The target here is type II secretion system protein I from Serratia marcescens, and the binder is an antibody Fv (VH and VL). All of this is in silico: the structures and the outcomes are computed from a model's view of the interface, and nothing is measured.

Target: MRSLSAIEAKTVALWVADNQLTLLQLDPRPPTLAWHSGTTVMAGETWHWRYRGRETSDAGMRAIAIEVRRDPQDRNALVEMLTYRALP

Starting design: VH: EVQLQQSGVELVRAGSSVKMSCKASGYIFVTHELNWVKQRPGQGLEWIGYNDPLTGEATYNEKFKGKTTLTVDKSSNTAYMQLRSLTSEDSAVYFCARFHTEIIRPPKDYWGQGTTLTVSS VL: DIQMTQIPSSLSASLGDRVSISCRASQDVYGLLNWYQQKPDGTIKLLIYFADNLESGVPSRFSGSGSGTDYSLTISNLEQEDIATYFCQQLYRYPLTFGGGTKLEIK

In silico complex, binder last:
Amino acid sequence: MRSLSAIEAKTVALWVADNQLTLLQLDPRPPTLAWHSGTTVMAGETWHWRYRGRETSDAGMRAIAIEVRRDPQDRNALVEMLTYRALP
Amino acid sequence: EVQLQQSGVELVRAGSSVKMSCKASGYIFVTHELNWVKQRPGQGLEWIGYNDPLTGEATYNEKFKGKTTLTVDKSSNTAYMQLRSLTSEDSAVYFCARFHTEIIRPPKDYWGQGTTLTVSS
Amino acid sequence: DIQMTQIPSSLSASLGDRVSISCRASQDVYGLLNWYQQKPDGTIKLLIYFADNLESGVPSRFSGSGSGTDYSLTISNLEQEDIATYFCQQLYRYPLTFGGGTKLEIK
Repeated sequence: MRSLSAIEAKTVALWVADNQLTLLQLDPRPPTLAWHSGTTVMAGETWHWRYRGRETSDAGMRAIAIEVRRDPQDRNALVEMLTYRALP
Repeated sequence: EVQLQQSGVELVRAGSSVKMSCKASGYIFVTHELNWVKQRPGQGLEWIGYNDPLTGEATYNEKFKGKTTLTVDKSSNTAYMQLRSLTSEDSAVYFCARFHTEIIRPPKDYWGQGTTLTVSS
Repeated sequence: DIQMTQIPSSLSASLGDRVSISCRASQDVYGLLNWYQQKPDGTIKLLIYFADNLESGVPSRFSGSGSGTDYSLTISNLEQEDIATYFCQQLYRYPLTFGGGTKLEIK
């Protein structure tokens, strides 16, 4: 198994983040404000993600932030993404 | 298996500062937030804030901003809370806690045993 | 801030009784509400998470219900070990806030 290049790694990390955010949009409950951690195996590697809900100025809206890392101990995420969802 | 071990009882004079600790074990420290909660006698529970254990970034209840400093040491799996300019209003039991963050095993909250702080005049 | 109003503040009941504790939020918390038990020795544990989910290891005589702003904890078939103070907590908005507590005693 070859190592992913920096560009390839970021691309796969973006796919991981996008997949997780899509799944979260399907959950009828909004995420809490706490970090939720997990892993996904993709392109022969294990990717460590964490997401949380974030408050917005609009009471009917919650942001969802996700971070993806190769090393779960790394202070810096390889990818950070933010999306929004309406509250039910 | 998961344990949050808090530092011992504190008796301190008004006007001084105190720093208490919460040592985590039995899980990967950077995967869960550690929250701090205050309980005064005869009053309920007040959320103080938490640290992101990965980055060290603190989020505070505005009521406690300026009174408290929350830090973490990833190398020792320990969270710290410093209280400054102590008054009798700060006399309380202080808990650290890992709140239930939703879904799936092992999804369990954990609370430390509490640290009792008594501030003398 | 979201205020959590908990009623009653204290409660006295007999072994085997069924009791309910009410928790009202000052605004919708979307089911993001937990119930905790604090034993007389001061230890705290979670009973119910997100309104109606029983935490693992908690006896089934505990149950939660509610939505929107109104939530309740029900304890059926009271046992001696249920002597405790019970708190609700909303997890929807910062600052996270707790109800004032309900002290349960058994006659």

Numbering is sequential along each chain. The site is rich in arginine, with a stretch of loop (R29 to W35) beside it. In the starting pose, VH D52 forms a salt bridge with target R50 and an H-bond to W35, while VH L54 packs among R50, R69, Q73 and R75. VH E33 covers A34 and W35, and VH T31 sits on S37. On the other side, VL Y30, L32, F50 and Y94 line the R29–L33 loop and the P88 end, VL Y92 covers R62 and L87, and VL R93 pairs with E55.

### Mutant 1: VH V30→I, L54→R, T101→W; VL Y94→I

Carrying these four mutations, the binder is predicted to attach to the target much less firmly, so the starting design remains the incumbent. VH I30 adds P72 to its Q73 packing, and W101 spreads over T32, A34 and H36. R54 stays against R50 and R69, two like charges, and H-bonds to the backbone of P72. VL I94 still packs on L33 but loses both H-bonds, to L33 and E55. VH Y50 and T55 also drop theirs, to R52 and R75. My inference is that the extra packing doesn't repay so many lost polar contacts.

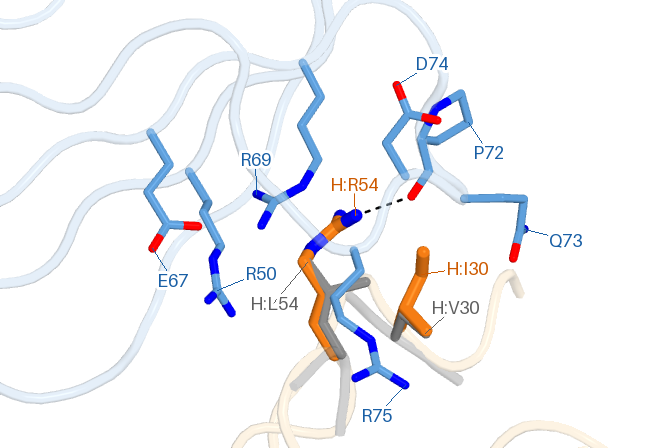
VH L54→R and V30→I, with the old side chains in gray, the new ones in orange and target residues including R50, R69, P72 and Q73 in blue. Throughout, dashed lines are the polar contacts of just the one model drawn; the text follows the consensus of the predictions, so the two can differ.

### Mutant 2: VH I28→H, L54→Y; VL Y92→Q

This trio probably impairs binding, by the model's estimate, and the incumbent stays. VH H28 loses I28's slight contact with Q73. Y54 keeps R50 and R69 and gains P72, but leaves Q73 and R75. VL Q92 keeps the backbone H-bond to R62 and adds a side-chain one, yet gives up its packing on R62 and L87. Losing that aromatic ring is a plausible cost, though the trio doesn't isolate it.

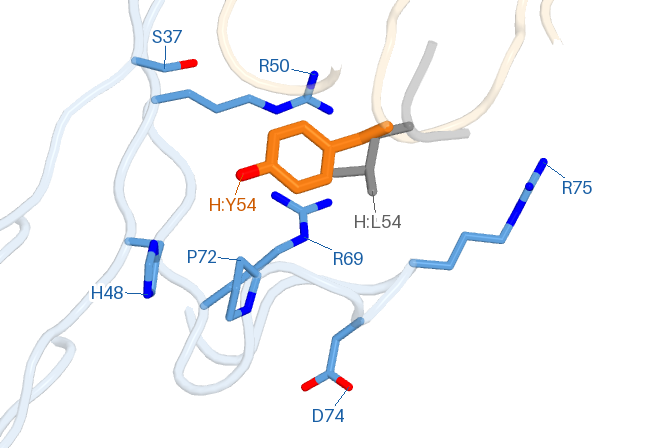
VH L54→Y, shown with target residues including R50, R69, P72 and R75.

### Mutant 3: VH T101→N; VL Y30→V, F50→D, R93→E

The predicted verdict on this set is reduced binding, and the incumbent stays. VL D50 gains a salt bridge with R29, and V30 still packs on P88, swapping L87 for P30. VH N101 loses its backbone H-bond to H36. VL R93 had a salt bridge with E55; E93 puts a second negative charge there instead. That repulsion is the likeliest culprit, but three other mutations came with it.

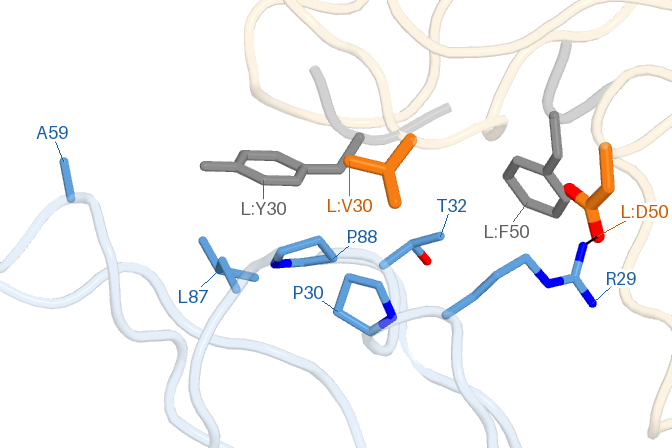
VL Y30→V and F50→D, shown with target residues including R29, P30, T32 and P88.

### Mutant 4: VH T31→I, L54→F; VL L32→V, Y94→I

This mutant is predicted to engage the target far less strongly than the incumbent, which stays. The old residues held S37 (T31), the arginine patch (L54), T32 (L32), and L33 with E55 (Y94). The model can't settle on a placement for the new version, so there are no trustworthy contacts to explain the drop.

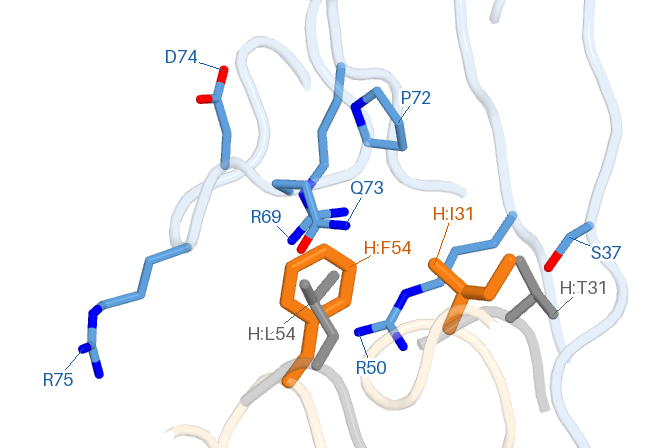
VH L54→F and T31→I, shown with target residues including S37, R50, R69 and Q73.

### Mutant 5: VH E33→S, D52→A, L54→V; VL L32→A

With these mutations, the binder is expected to attach much less firmly, and the incumbent stays. Again the modelled pose is too uncertain to read new contacts from. What the old residues did is clear, though: E33 H-bonds to the backbone of W35, and D52 pairs with R50. Alanine can't form a salt bridge, so losing D52's charge is a reasonable suspect among the four.

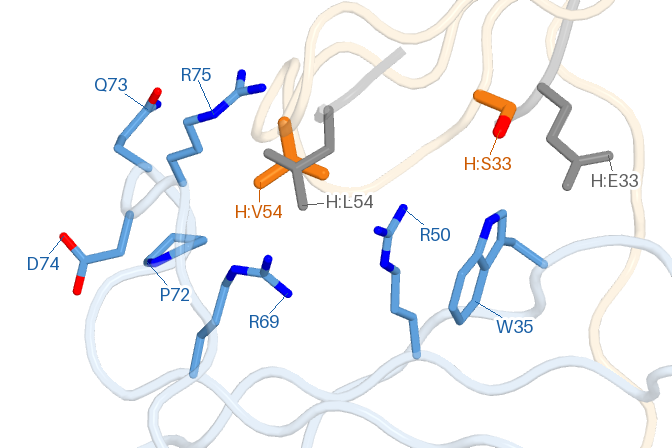
VH L54→V and E33→S, shown with target residues including W35, R50, R69 and Q73.

### Mutant 6: VH T31→S, G56→Q; VL L91→M, Y94→K

This combination probably makes no difference to binding, according to the model; the incumbent stays. VH S31 keeps the backbone H-bond to S37 but not the packing, and Q56 gains an H-bond to R75. VL M91 still only grazes the loop. K94 keeps L33 and the backbone H-bond to E55, but brings a like charge near R52. VH E33 also loses its H-bond to W35, while VL R93 gains one to the backbone of T56. The gains and losses plausibly cancel.

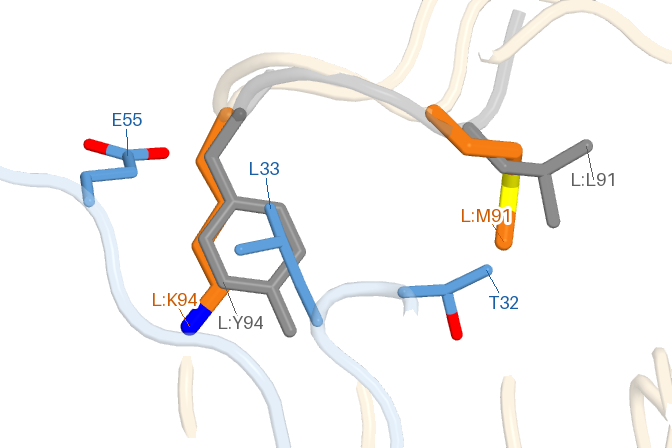
VL Y94→K and L91→M, shown with target residues T32, L33 and E55.

### Mutant 7: VH E33→Y, I103→T, R105→T; VL D52→K

The predicted verdict on this group is reduced binding, and the incumbent stays. VH Y33 still packs on A34 and W35, and H-bonds to W35 and R52, but Y50 loses its own H-bond to R52. T103 gains packing and a backbone H-bond on R29. VH 105 and VL 52 have no steady contact before or after. Removing E33's negative charge from an arginine-rich surface may be what hurts.

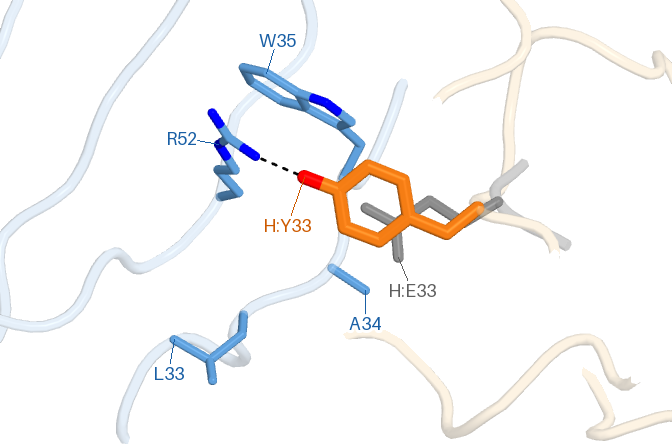
VH E33→Y, shown with target residues L33, A34, W35 and R52.

### Mutant 8: VH V30→I, D52→H, L54→Y; VL Y92→L

In the model, this mutant engages the target far less strongly than the incumbent does, so nothing is carried forward. The pose is unreliable, so the new contacts can't be judged. D52's salt bridge with R50 needs a negative charge that histidine doesn't have, which may contribute. VL Y92's ring, which packed on R62 and L87, is gone too.

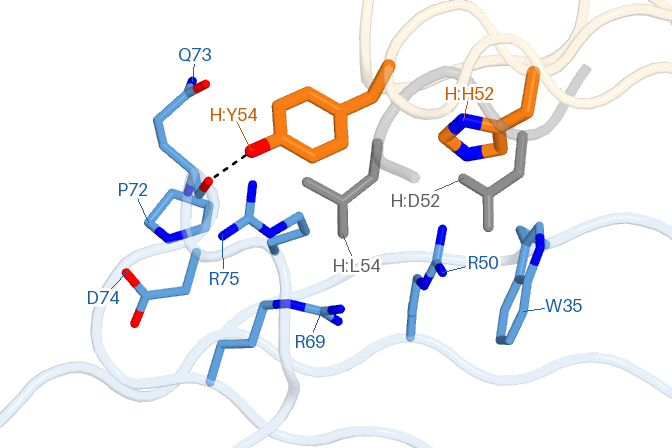
VH L54→Y and D52→H, shown with target residues including W35, R50, R69 and Q73.

### Mutant 9: VH I28→T, L54→K; VL Y94→H

Carrying this trio, the binder is predicted to attach with about equal firmness, and the incumbent stays. VH T28 brushes Q73 just as I28 did. K54 still packs on R50 and R69 and H-bonds to the backbone of P72, despite its like charge near R69. VL H94 loses the side-chain H-bond to L33 but keeps the packing there and the backbone H-bond to E55. The new polar contact at P72 may offset the repulsion.

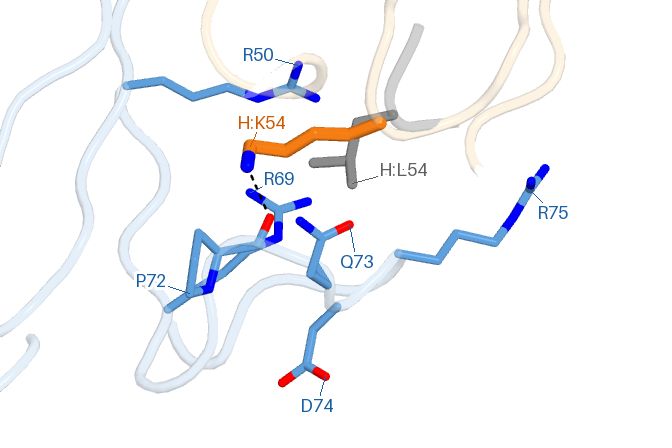
VH L54→K, shown with target residues including R50, R69, P72 and Q73.

### Mutant 10: VH I28→G; VL Y94→H

This pair probably improves binding, the model says, and becomes the new incumbent. VH G28 has no steady contact, where I28 barely met Q73. VL H94 again keeps L33 and the backbone H-bond to E55. Elsewhere contacts are lost: VH Y50 to R52, VH L54 to R75 and VL Y30 to P88. The contacts don't explain the gain, and neither mutation can claim it alone.

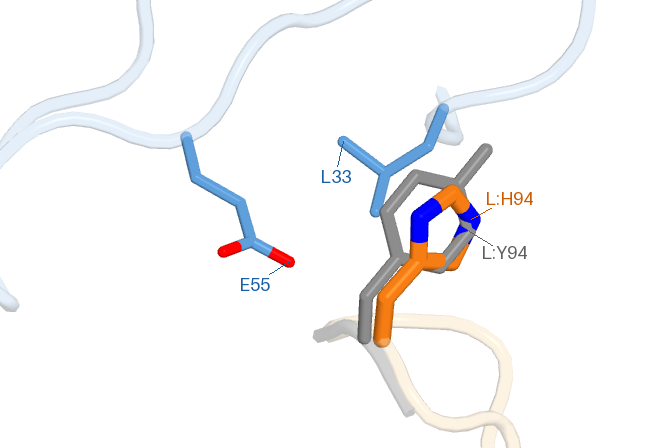
VL Y94→H, shown with target residues L33 and E55.

### Mutant 11: VH E33→D; VL L91→E, Y92→F

The predicted verdict on this trio is improved binding, and it's the new incumbent. VH D33 keeps the H-bond to the backbone of W35 with a shorter side chain, at the cost of some packing. VL E91 now packs on T32. F92 loses the H-bond to A59 but keeps its backbone H-bond to R62 and its packing on R62 and L87. VH Y50 regains R52, and I103 reaches H36 and W49. Phenylalanine preserving the aromatic packing probably helps.

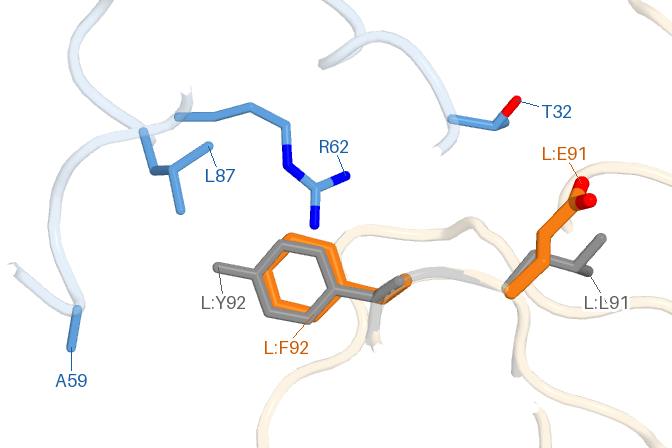
VL Y92→F and L91→E, shown with target residues T32, A59, R62 and L87.

### Mutant 12: VH I104→L; VL L32→M, F50→T

This mutant is predicted to engage the target about as strongly as the incumbent, which stays. VH L104, like I104, has no steady contact. VL M32 trades R29 and T32 for P30 and R62, while T50 lets go of R29 and T32 altogether. VH I103 also loses W49. Those losses look worse than a tie, so the contacts don't fully explain the result.

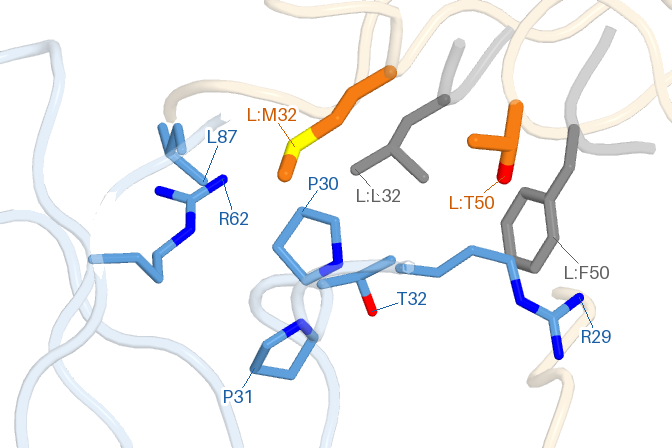
VL L32→M and F50→T, shown with target residues including R29, P30, T32 and R62.

### Mutant 13: VH T31→Y, L54→W, T101→S; VL H94→N

With these four mutations, the binder is predicted to attach much less firmly, and the incumbent stays. VH Y31 keeps S37 and adds P72 and an H-bond to H48. W54 gains P72 but leaves Q73. S101 barely meets H36, and VL N94 keeps H94's contacts. Meanwhile VH V30 and K74 both lose Q73. Two bulky aromatics may be crowding out those neighbours.

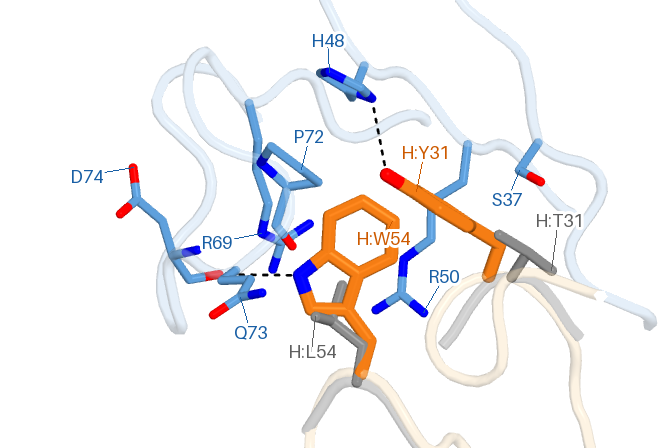
VH L54→W and T31→Y, shown with target residues including S37, H48, R50 and P72.

### Mutant 14: VH T55→D, T101→S

This pair probably makes no difference to binding in the model's view, so the incumbent stays. VH D55 swaps packing on R75 for a backbone H-bond to the same residue. S101 loses most of T101's packing on H36. Serine is only slightly smaller than threonine, which fits a small effect.

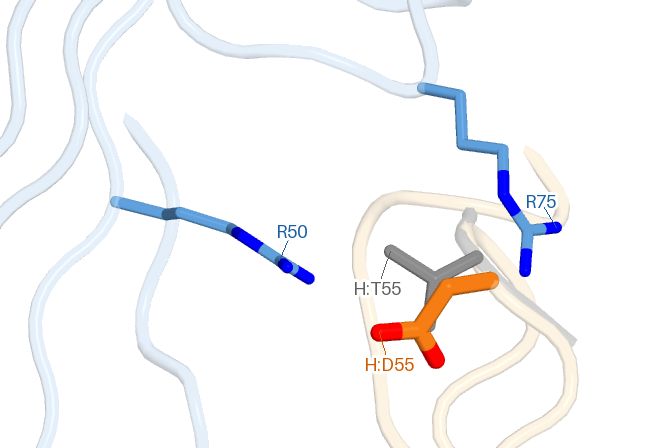
VH T55→D, shown with target residues R50 and R75.

### Mutant 15: VH T31→P, D33→E, L54→A, E102→D

The predicted verdict on this set is strongly reduced binding, and the incumbent stays. VH P31 packs on S37 but loses the backbone H-bond. E33 regains packing on A34 and W35 and keeps its H-bond. D102 hardly meets H36, and I103 loses H36 and W49. A54 only grazes the arginines; alanine is probably too small to fill leucine's place.

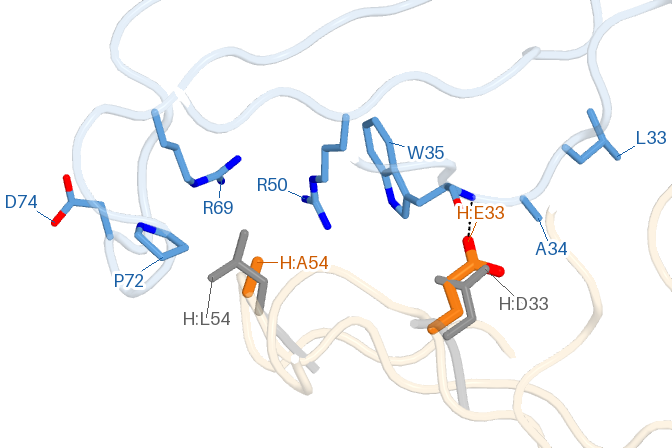
VH L54→A and D33→E, shown with target residues including A34, W35, R50 and R69.

### Mutant 16: VH T31→L, I104→L, P107→R; VL F50→L

The model has this mutant engaging the target more strongly than the incumbent did, so it takes over. VH L31 keeps both the packing and the backbone H-bond on S37. L104 now packs on S37 and G38, where I104 had no steady contact. R107 touches nothing steadily, and VL L50 keeps R29 but drops T32. The new hydrophobic packing at 104 may help, although the same mutation made no contact in mutant 12.

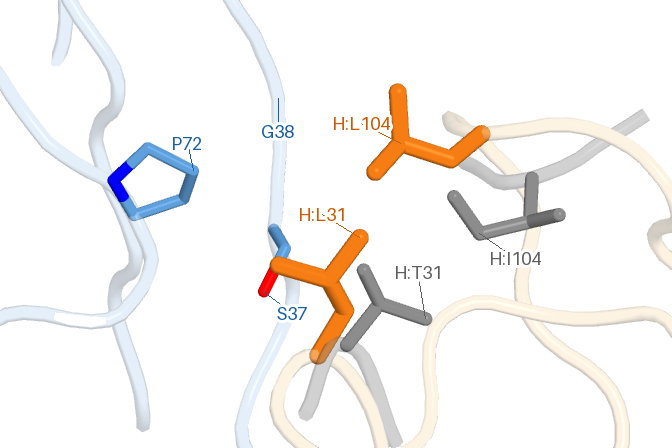
VH T31→L and I104→L, shown with target residues S37, G38 and P72.

### Where it ends up

Mutant 16 is the overall best, predicted to bind far better than the starting design. It carries VH I28→G, T31→L, E33→D, I104→L and P107→R, plus VL F50→L, L91→E, Y92→F and Y94→H.

Final design: VH: EVQLQQSGVELVRAGSSVKMSCKASGYGFVLHDLNWVKQRPGQGLEWIGYNDPLTGEATYNEKFKGKTTLTVDKSSNTAYMQLRSLTSEDSAVYFCARFHTEILRPRKDYWGQGTTLTVSS VL: DIQMTQIPSSLSASLGDRVSISCRASQDVYGLLNWYQQKPDGTIKLLIYLADNLESGVPSRFSGSGSGTDYSLTISNLEQEDIATYFCQQEFRHPLTFGGGTKLEIK

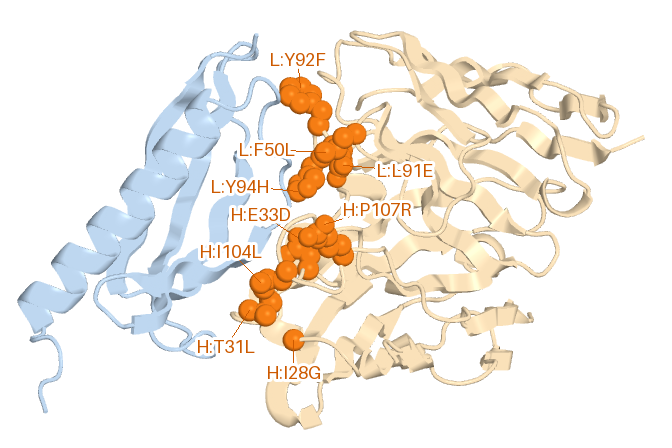
The whole final complex, with the target in pale blue, the binder in pale orange and the side chains that differ from the start as orange spheres.

### What this target wants from a binder

The predictions favor negative charge facing the arginine-rich surface. Keep VH D52 for R50 and W35; both replacements came in mutants that fell sharply. Keep an acid at VH 33, where aspartate sits in the best design and serine and tyrosine came with losses.

Keep leucine at VH 54, packed among R50, R69, Q73 and R75. No replacement came with a gain, and only lysine came with a tie. At VH 31, favor a side chain that holds S37 without crowding: leucine is in the best design, serine tied, and isoleucine, tyrosine and proline came with large losses.

On VL, 92 wants an aromatic ring over R62 and L87. At 94, histidine suits L33 and E55, while isoleucine came with large losses twice. Keep R93 opposite E55, and avoid an acid there. Leucine at VL 32 and 50 suits the R29–T32 loop, though 50 also tolerated threonine in a tie.

Most of these mutations traveled in groups, so treat each position's lesson as a lead to test singly.